# Substitutions in a nanobody against a Roadblock/LAMTOR2 protein

Our target was a Roadblock/LAMTOR2 domain-containing protein from Gammaproteobacteria.

Target sequence: MALSKQLTSDLHQLFIEYAENDYALDMISLATTDGFPVHHFSRLHDELDIETMAAAASTLYSVSNAVAKQILSKQFKITFIESEQGNIAFVSLKINDQDFVLSMSASNAMNIANLRLLINRLATKICTLDLPNIA

Starting nanobody, numbered sequentially along the chain: EVQLVESGGGLVQPGGSLRLSCAASGFTFDDFEDSWVRQAPGKGLEWVATISYDGSYTDYVDSVKGRFTISRDNAKKSLYLQMNSLRAEDTAVYYCARIELGSTIRRYRGQGTLVTVSS

Backbone model:
Amino acid sequence: MALSKQLTSDLHQLFIEYAENDYALDMISLATTDGFPVHHFSRLHDELDIETMAAAASTLYSVSNAVAKQILSKQFKITFIESEQGNIAFVSLKINDQDFVLSMSASNAMNIANLRLLINRLATKICTLDLPNIA
Amino acid sequence: EVQLVESGGGLVQPGGSLRLSCAASGFTFDDFEDSWVRQAPGKGLEWVATISYDGSYTDYVDSVKGRFTISRDNAKKSLYLQMNSLRAEDTAVYYCARIELGSTIRRYRGQGTLVTVSS
């Protein structure tokens, strides 16, 4: 899906703002729920395969949502991966009435609670850039 | 039915102040973060400020830091934006917005209130 030039520019500025305000953030990625990359930021030198990251994020979201909603009758909010080098978070958000997966990775300098706050705040800001009609 | 209704806009001279209000109904007000966004003539939406449900966290776009203050009153189900030292570039339709993240993402905004900053 192609986003408008203005929205793409807004996403770029938001990703840079978040990364510059907290150097523990090493990756931010936005992808469609069917696994296509939309926009990203990475401090990970030459190592980020954005197409593989987008596909993995889509799969993880789909499975996490199914476990919560279809199996346990619970509302999905967020998925974390805890690693020895830091944590990764995944949430969904909406642009142009379509769902996307936002991913955020951080070093051990950022605790999981702060990562949760930052990814939710970024997701909320992105959703405000394309609000629905006033029905 | 979920409703957000903005008020308090108007014509004001540069350097002046306005206080915007947003009345919410039809959902649990004190569970979610709320935001102000604005749309200048011929432009897209711009995020302005966000406040957490308990008021402990606020954030602002750089262009309004130090001039605008977001606040909320959960007992009155109301969100506010105090705008001081207004400039011509603040001219826009201002909307309050609520984003409910999760498996079902819900996005709400009101009809907006026009703020015109002009000599």
């Amino acid at each position: 899906m192609a986003l408008s030039k203005q929205l793409t520019s807004d996403l770029h500025q938001l990703f840079i703002e978040y990364a510059e305000n907290d150097y523990a953030l090493d990756m931010i990625s936005l992808a469609t729920t069917d696994g296509f990359p939309v926009h990203h930021f990475s401090r990970l030198h030459d190592e980020l395969d954005i197409e593989t990251m987008a596909a993995a994020a889509s799969t993880l979201y789909s499975v996490s949502n199914a476990v919560a909603k279809q199996i346990l009758s619970k509302q999905f909010k967020i998925t974390f991966i805890e690693s020895e080098q830091g944590n990764i978070a995944f949430v969904s958000l909406k642009i142009n009435d379509q769902d996307f997966v936002l991913s955020m990775s951080a070093s051990n300098a950022m605790n999981i609670a702060n990562l949760r706050l930052l990814i939710n705040r970024l997701a909320t800001k992105i959703c405000t850039l394309d609000l629905p009609n006033i029905a | 039915e979920v409703q957000l209704v903005e008020s308090g806009g108007g014509l004001v001279q540069p350097g002046g102040s306005l206080r915007l209000s947003c009345a919410a109904s039809g959902f649990t007000f004190d569970d979610f973060e709320d935001s102000w966004v604005r749309q200048a003539p011929g432009k897209g939406l711009e995020w302005v400020a966000t406040i957490s449900y308990d008021g402990s966290y606020t954030d602002y776009v750089d262009s309004v830091k130090g001039r605008f203050t977001i606040s909320r009153d959960n007992a009155k189900k109301s969100l506010y934006l105090q705008m001081n030292s207004l400039r011509a570039e603040d001219t826009a339709v201002y909307y309050c917005a609520r984003i409910e993240l999760g498996s079902t993402i819900r996005r709400y905004r009101g009809q907006g209130t026009l703020v015109t900053v002009s000599s």

Every structure and binding outcome here was computed, and none was checked by experiment.

## Trial 1: S103A

We began in the binder's CDR3 with S103A, which was predicted to diminish binding. Ser103 had hydrogen-bonded to target Gln75 and rested against Phe76, pairing with its backbone. The variant could not be placed reliably, but the missing hydroxyl was a plausible cause.

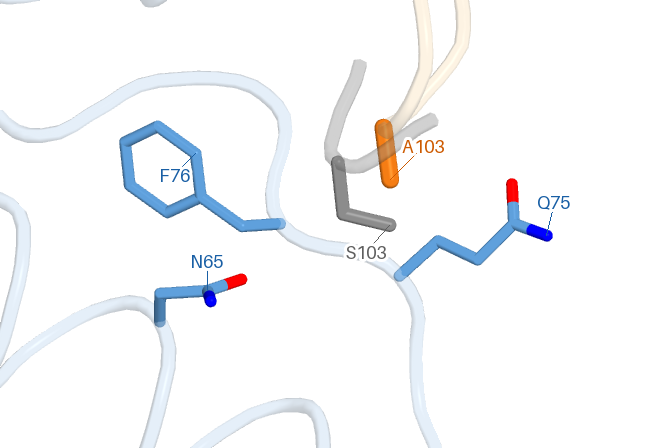
S103A near target Asn65, Gln75 and Phe76, with the old side chain gray, the new one orange and target residues blue. The close-ups each come from a single predicted structure, whose polar contacts are dashed; the discussion ignores those that don't recur across predictions.

## Trial 2: I99Q

With I99Q, also in CDR3, predicted binding was weaker. Ile99 had lain against Thr124, Cys127 and Thr128 on a target helix. Glutamine's contacts were uncertain, though its long, flexible side chain may have fitted that patch less well than compact isoleucine.

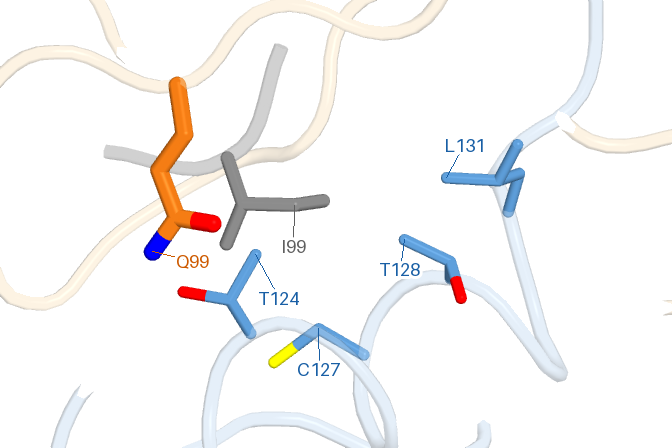
I99Q overlaid on the parent's pose, with target Thr124, Cys127, Thr128 and Leu131.

## Trial 3: G102S

The CDR3 substitution G102S ranked lower than the parent sequence. Gly102 had only grazed target Phe76, Lys77 and Ser92, and serine gave no dependable structure. Perhaps the loop needed glycine's small size or backbone freedom.

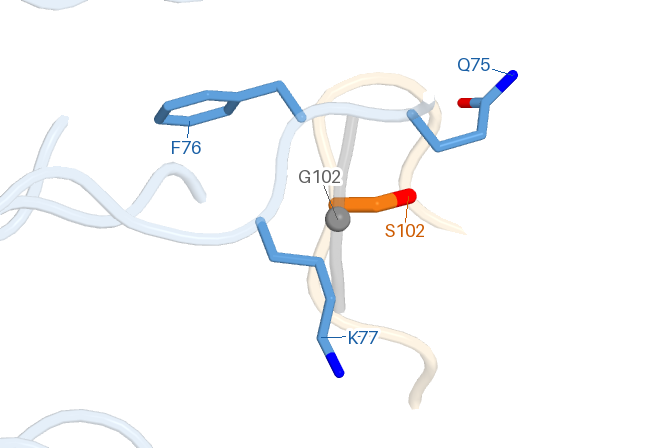
G102S beside target Gln75, Phe76 and Lys77.

## Trial 4: S35K

Over in CDR1, S35K was predicted to diminish binding. Ser35 had just brushed target Thr124 and Thr128. Where lysine settled was unclear, but a long, charged side chain may have been hard to accommodate so near the helix.

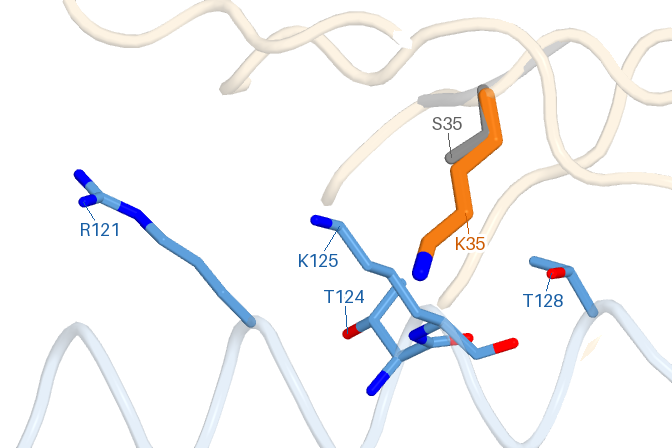
S35K overlaid on the parent's pose, with target Arg121, Thr124, Lys125 and Thr128.

## Trial 5: I99Y

Back in CDR3, I99Y ranked lower. Isoleucine's packing against target Thr124, Cys127 and Thr128 gave way to an uncertain arrangement. Tyrosine offered plenty of nonpolar surface, but its large, flat ring was probably a poor match in shape.

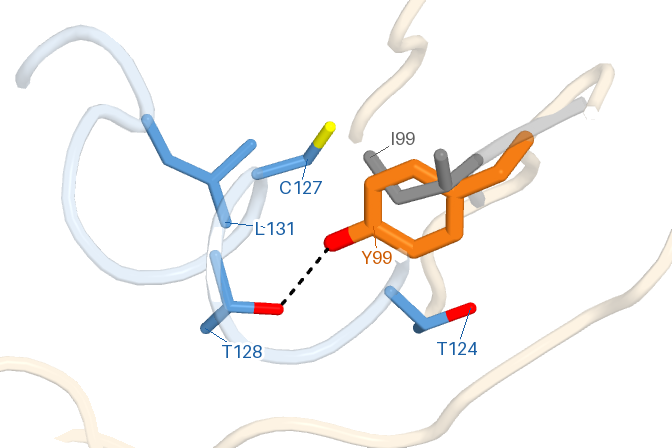
I99Y with target Thr124, Cys127, Thr128 and Leu131.

## Trial 6: I99H

I99H put a smaller ring at the same position, and predicted binding was again weaker. No trustworthy contacts emerged for histidine. Being flat and polar, it may have been a poor stand-in for isoleucine's branched hydrocarbon beside target Cys127.

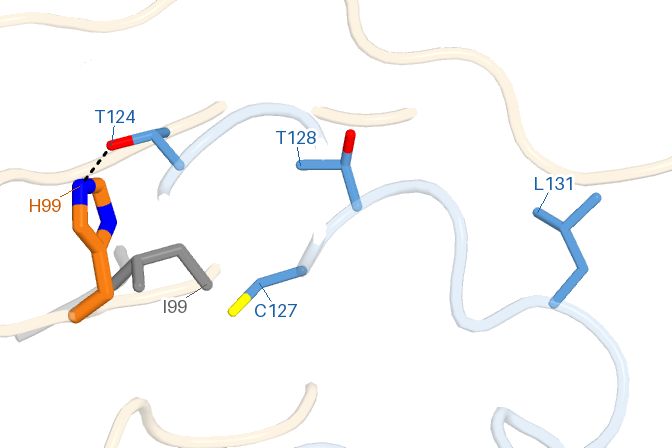
I99H near target Thr124, Cys127, Thr128 and Leu131.

## Trial 7: Y57H

In CDR2, Y57H ranked below the parent sequence. Tyr57 had leaned against target Arg121, and aromatic rings generally make good partners for arginine. Histidine's smaller ring may have offered less, although its placement was too doubtful to tell.

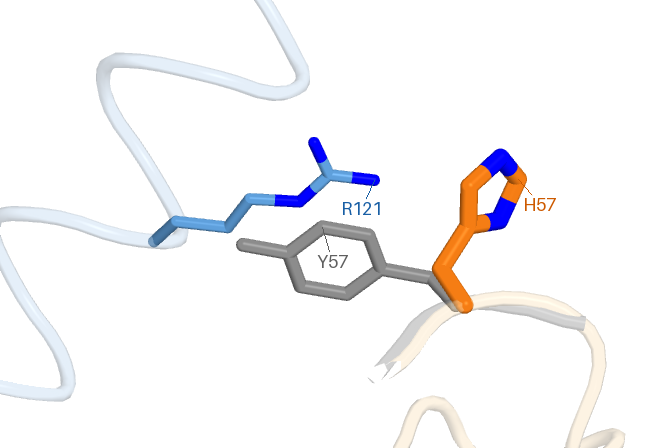
Y57H overlaid on the parent's pose, with target Arg121.

## Trial 8: S103M

Predicted binding was weaker with S103M in CDR3. The modelled complex was unreliable, but methionine, like alanine, lacked serine's hydroxyl. With both a smaller and a larger replacement ranking lower, the hydrogen bond to target Gln75 seemed worth keeping.

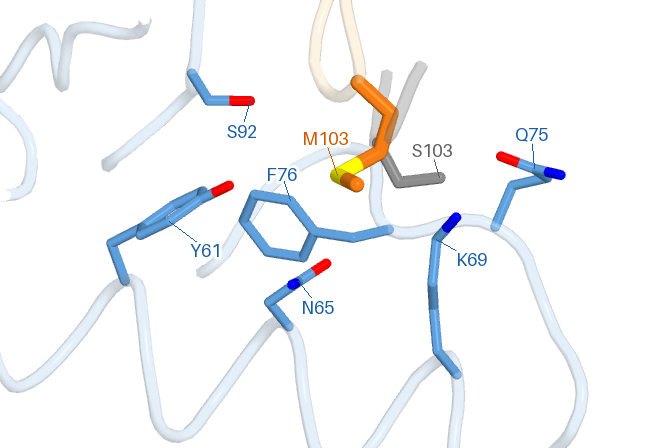
S103M among target Tyr61, Asn65, Lys69, Gln75, Phe76 and Ser92.

## Trial 9: L101Q

L101Q, in the same loop, was predicted to diminish binding. Leu101 had nestled against target Asn120 and Ala123. Glutamine could not be located with confidence, but its polar amide presumably suited the alanine's methyl group less well.

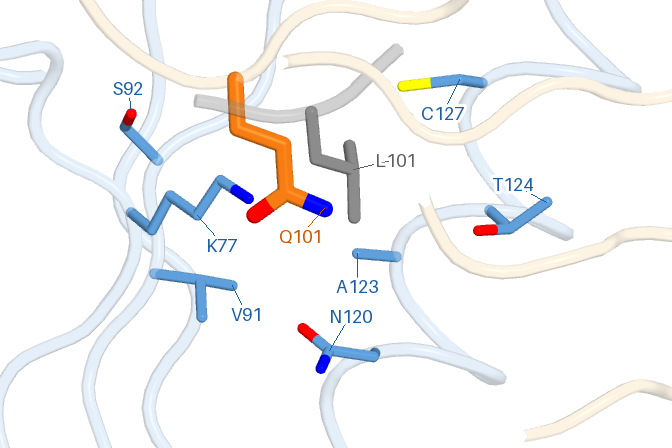
L101Q with nearby target residues, including Asn120, Ala123 and Thr124.

## Trial 10: G102T

Next door, G102T ranked lower. Glycine's faint contacts around target Phe76 explained little, and threonine's were unresolved. Taken with the serine result, this suggested that adding a side chain crowded or strained this part of CDR3.

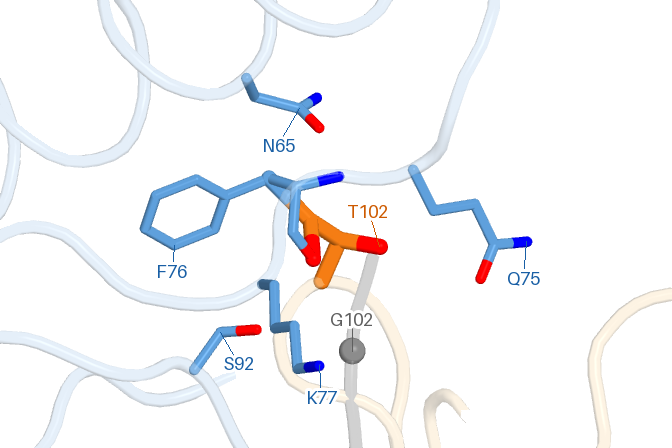
G102T near target Asn65, Gln75, Phe76, Lys77 and Ser92.

## Trial 11: I105W

Further along CDR3, I105W gave weaker predicted binding. Ile105 had sat along Ser92, Leu93 and Lys94 on a target strand. The variant had no convincing placement, possibly because tryptophan was too bulky for that space.

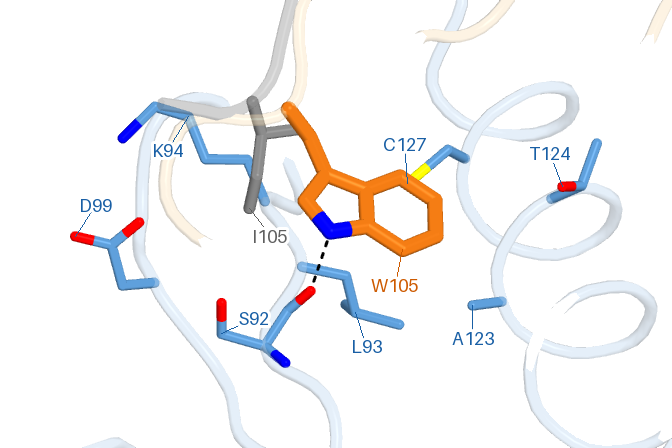
I105W with target residues including Ser92, Leu93, Lys94 and Ala123.

## Trial 12: I105N

I105N left the ranking essentially unchanged and was not carried forward, so the starting nanobody remained the parent sequence. Asparagine's position against the target strand was uncertain, and contacts could not explain the tie. The contrast with tryptophan hinted that this site tolerated polarity better than bulk.

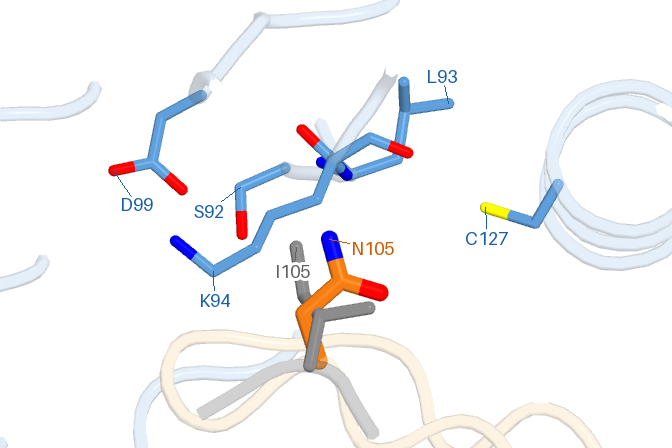
I105N beside target Ser92, Leu93, Lys94, Asp99 and Cys127.

## Trial 13: I99L

I99L swapped a CDR3 residue for its isomer and was predicted to diminish binding. Leucine matched isoleucine in size and nonpolar character, yet gave no reliable fit against target Thr124, Cys127 and Thr128. Alongside glutamine, tyrosine and histidine, it pointed to a preference for isoleucine's particular shape, branched right next to the backbone.

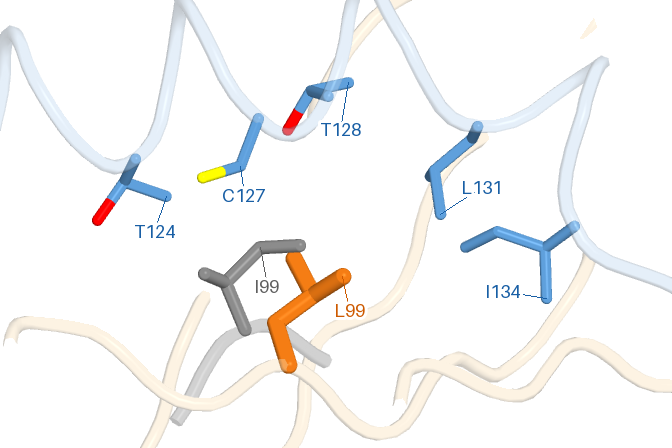
I99L with target Thr124, Cys127, Thr128, Leu131 and Ile134.

## Trial 14: R107A

R107A, in CDR3, was predicted to boost binding greatly, and this variant became the parent sequence.

Consider what was given up. Arg107 had formed salt bridges with target Asp97 and Asp130, hydrogen-bonded to the Asp130 backbone, and lain against Lys94, Leu131 and Pro132. Alanine simply touched target Cys127.

But the nanobody also shifted. Binder Asp31 gained a salt bridge with target Lys77, binder Glu33 a hydrogen bond to target Thr124, and binder Thr104 one to target Ser92. Meanwhile, binder Leu45, Ile99 and Leu101 lost their packing against target Leu131, Cys127 and Asn120, respectively. One reading was that the long arginine, for all its contacts, had held the rest of the binder away from a better fit.

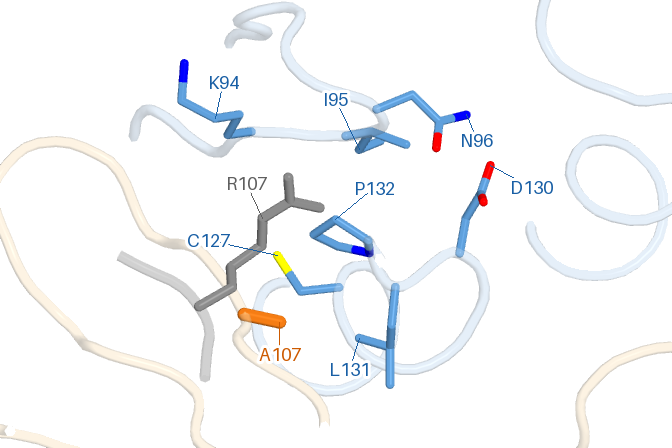
R107A with target residues including Lys94, Cys127, Asp130, Leu131 and Pro132.

## Trial 15: E33Y

Adding E33Y in CDR1 made predicted binding much stronger again, and the substitution was kept alongside R107A.

Glu33 had hydrogen-bonded to target Thr124. Tyrosine instead hydrogen-bonded to target Arg121 and pressed against both Arg121 and Thr124. Its ring probably supplied a broad surface for the helix that glutamate lacked, while its hydroxyl preserved the ability to hydrogen-bond.

Elsewhere, binder Leu45 came against target Asp130 and Leu131, and binder Ile99 regained target Cys127. Binder Arg106 and Ala107 lost their contacts with target Lys94 and Cys127, respectively.

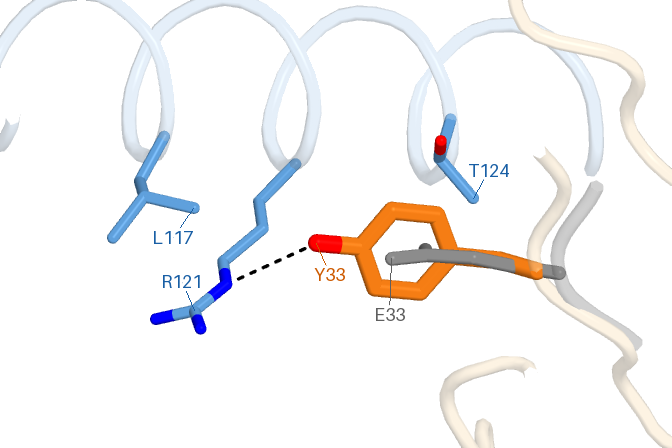
E33Y beside target Leu117, Arg121 and Thr124.

## What this target wanted from a binder

The best design overall was E33Y+R107A, which ranked far higher than the start and had a confidently predicted interface.

Final sequence: EVQLVESGGGLVQPGGSLRLSCAASGFTFDDFYDSWVRQAPGKGLEWVATISYDGSYTDYVDSVKGRFTISRDNAKKSLYLQMNSLRAEDTAVYYCARIELGSTIRAYRGQGTLVTVSS

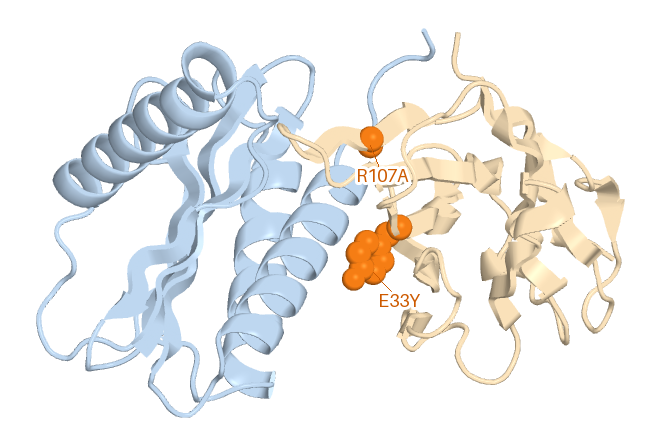
The whole final complex, with the target pale blue, the binder pale orange and the E33Y+R107A side chains as orange spheres.

So what did the predictions favor? Along the target helix, they favored aromatic residues at binder positions 33 and 57 around Arg121, isoleucine at 99 against Thr124 and Cys127, and leucine at 101 beside Asn120.

Along the target's strand and neighboring loop, they favored glycine at binder position 102 and serine at 103, hydrogen-bonded to Gln75. Binder Thr104 and Ile105 lined the strand, with Ile105 pairing backbone to backbone with target Ser92 and Lys94. At binder position 107, a small alanine, which ended up against target Pro132, was much preferred to arginine.

The binder's framework residues Val37, Leu45, Trp47 and Arg109 covered the target's stretch from Lys125 to Ile134, and binder Asp31 paired with target Lys77, though no trial tested these positions.

The predictions argued against bulk at binder position 105, lysine at 35, histidine at 57, glutamine at 101, a side chain at 102, losing the hydroxyl at 103, and even a subtle change of shape at 99. Overall, they appeared to favor a close fit across the whole site, even at the cost of one side chain's salt bridges.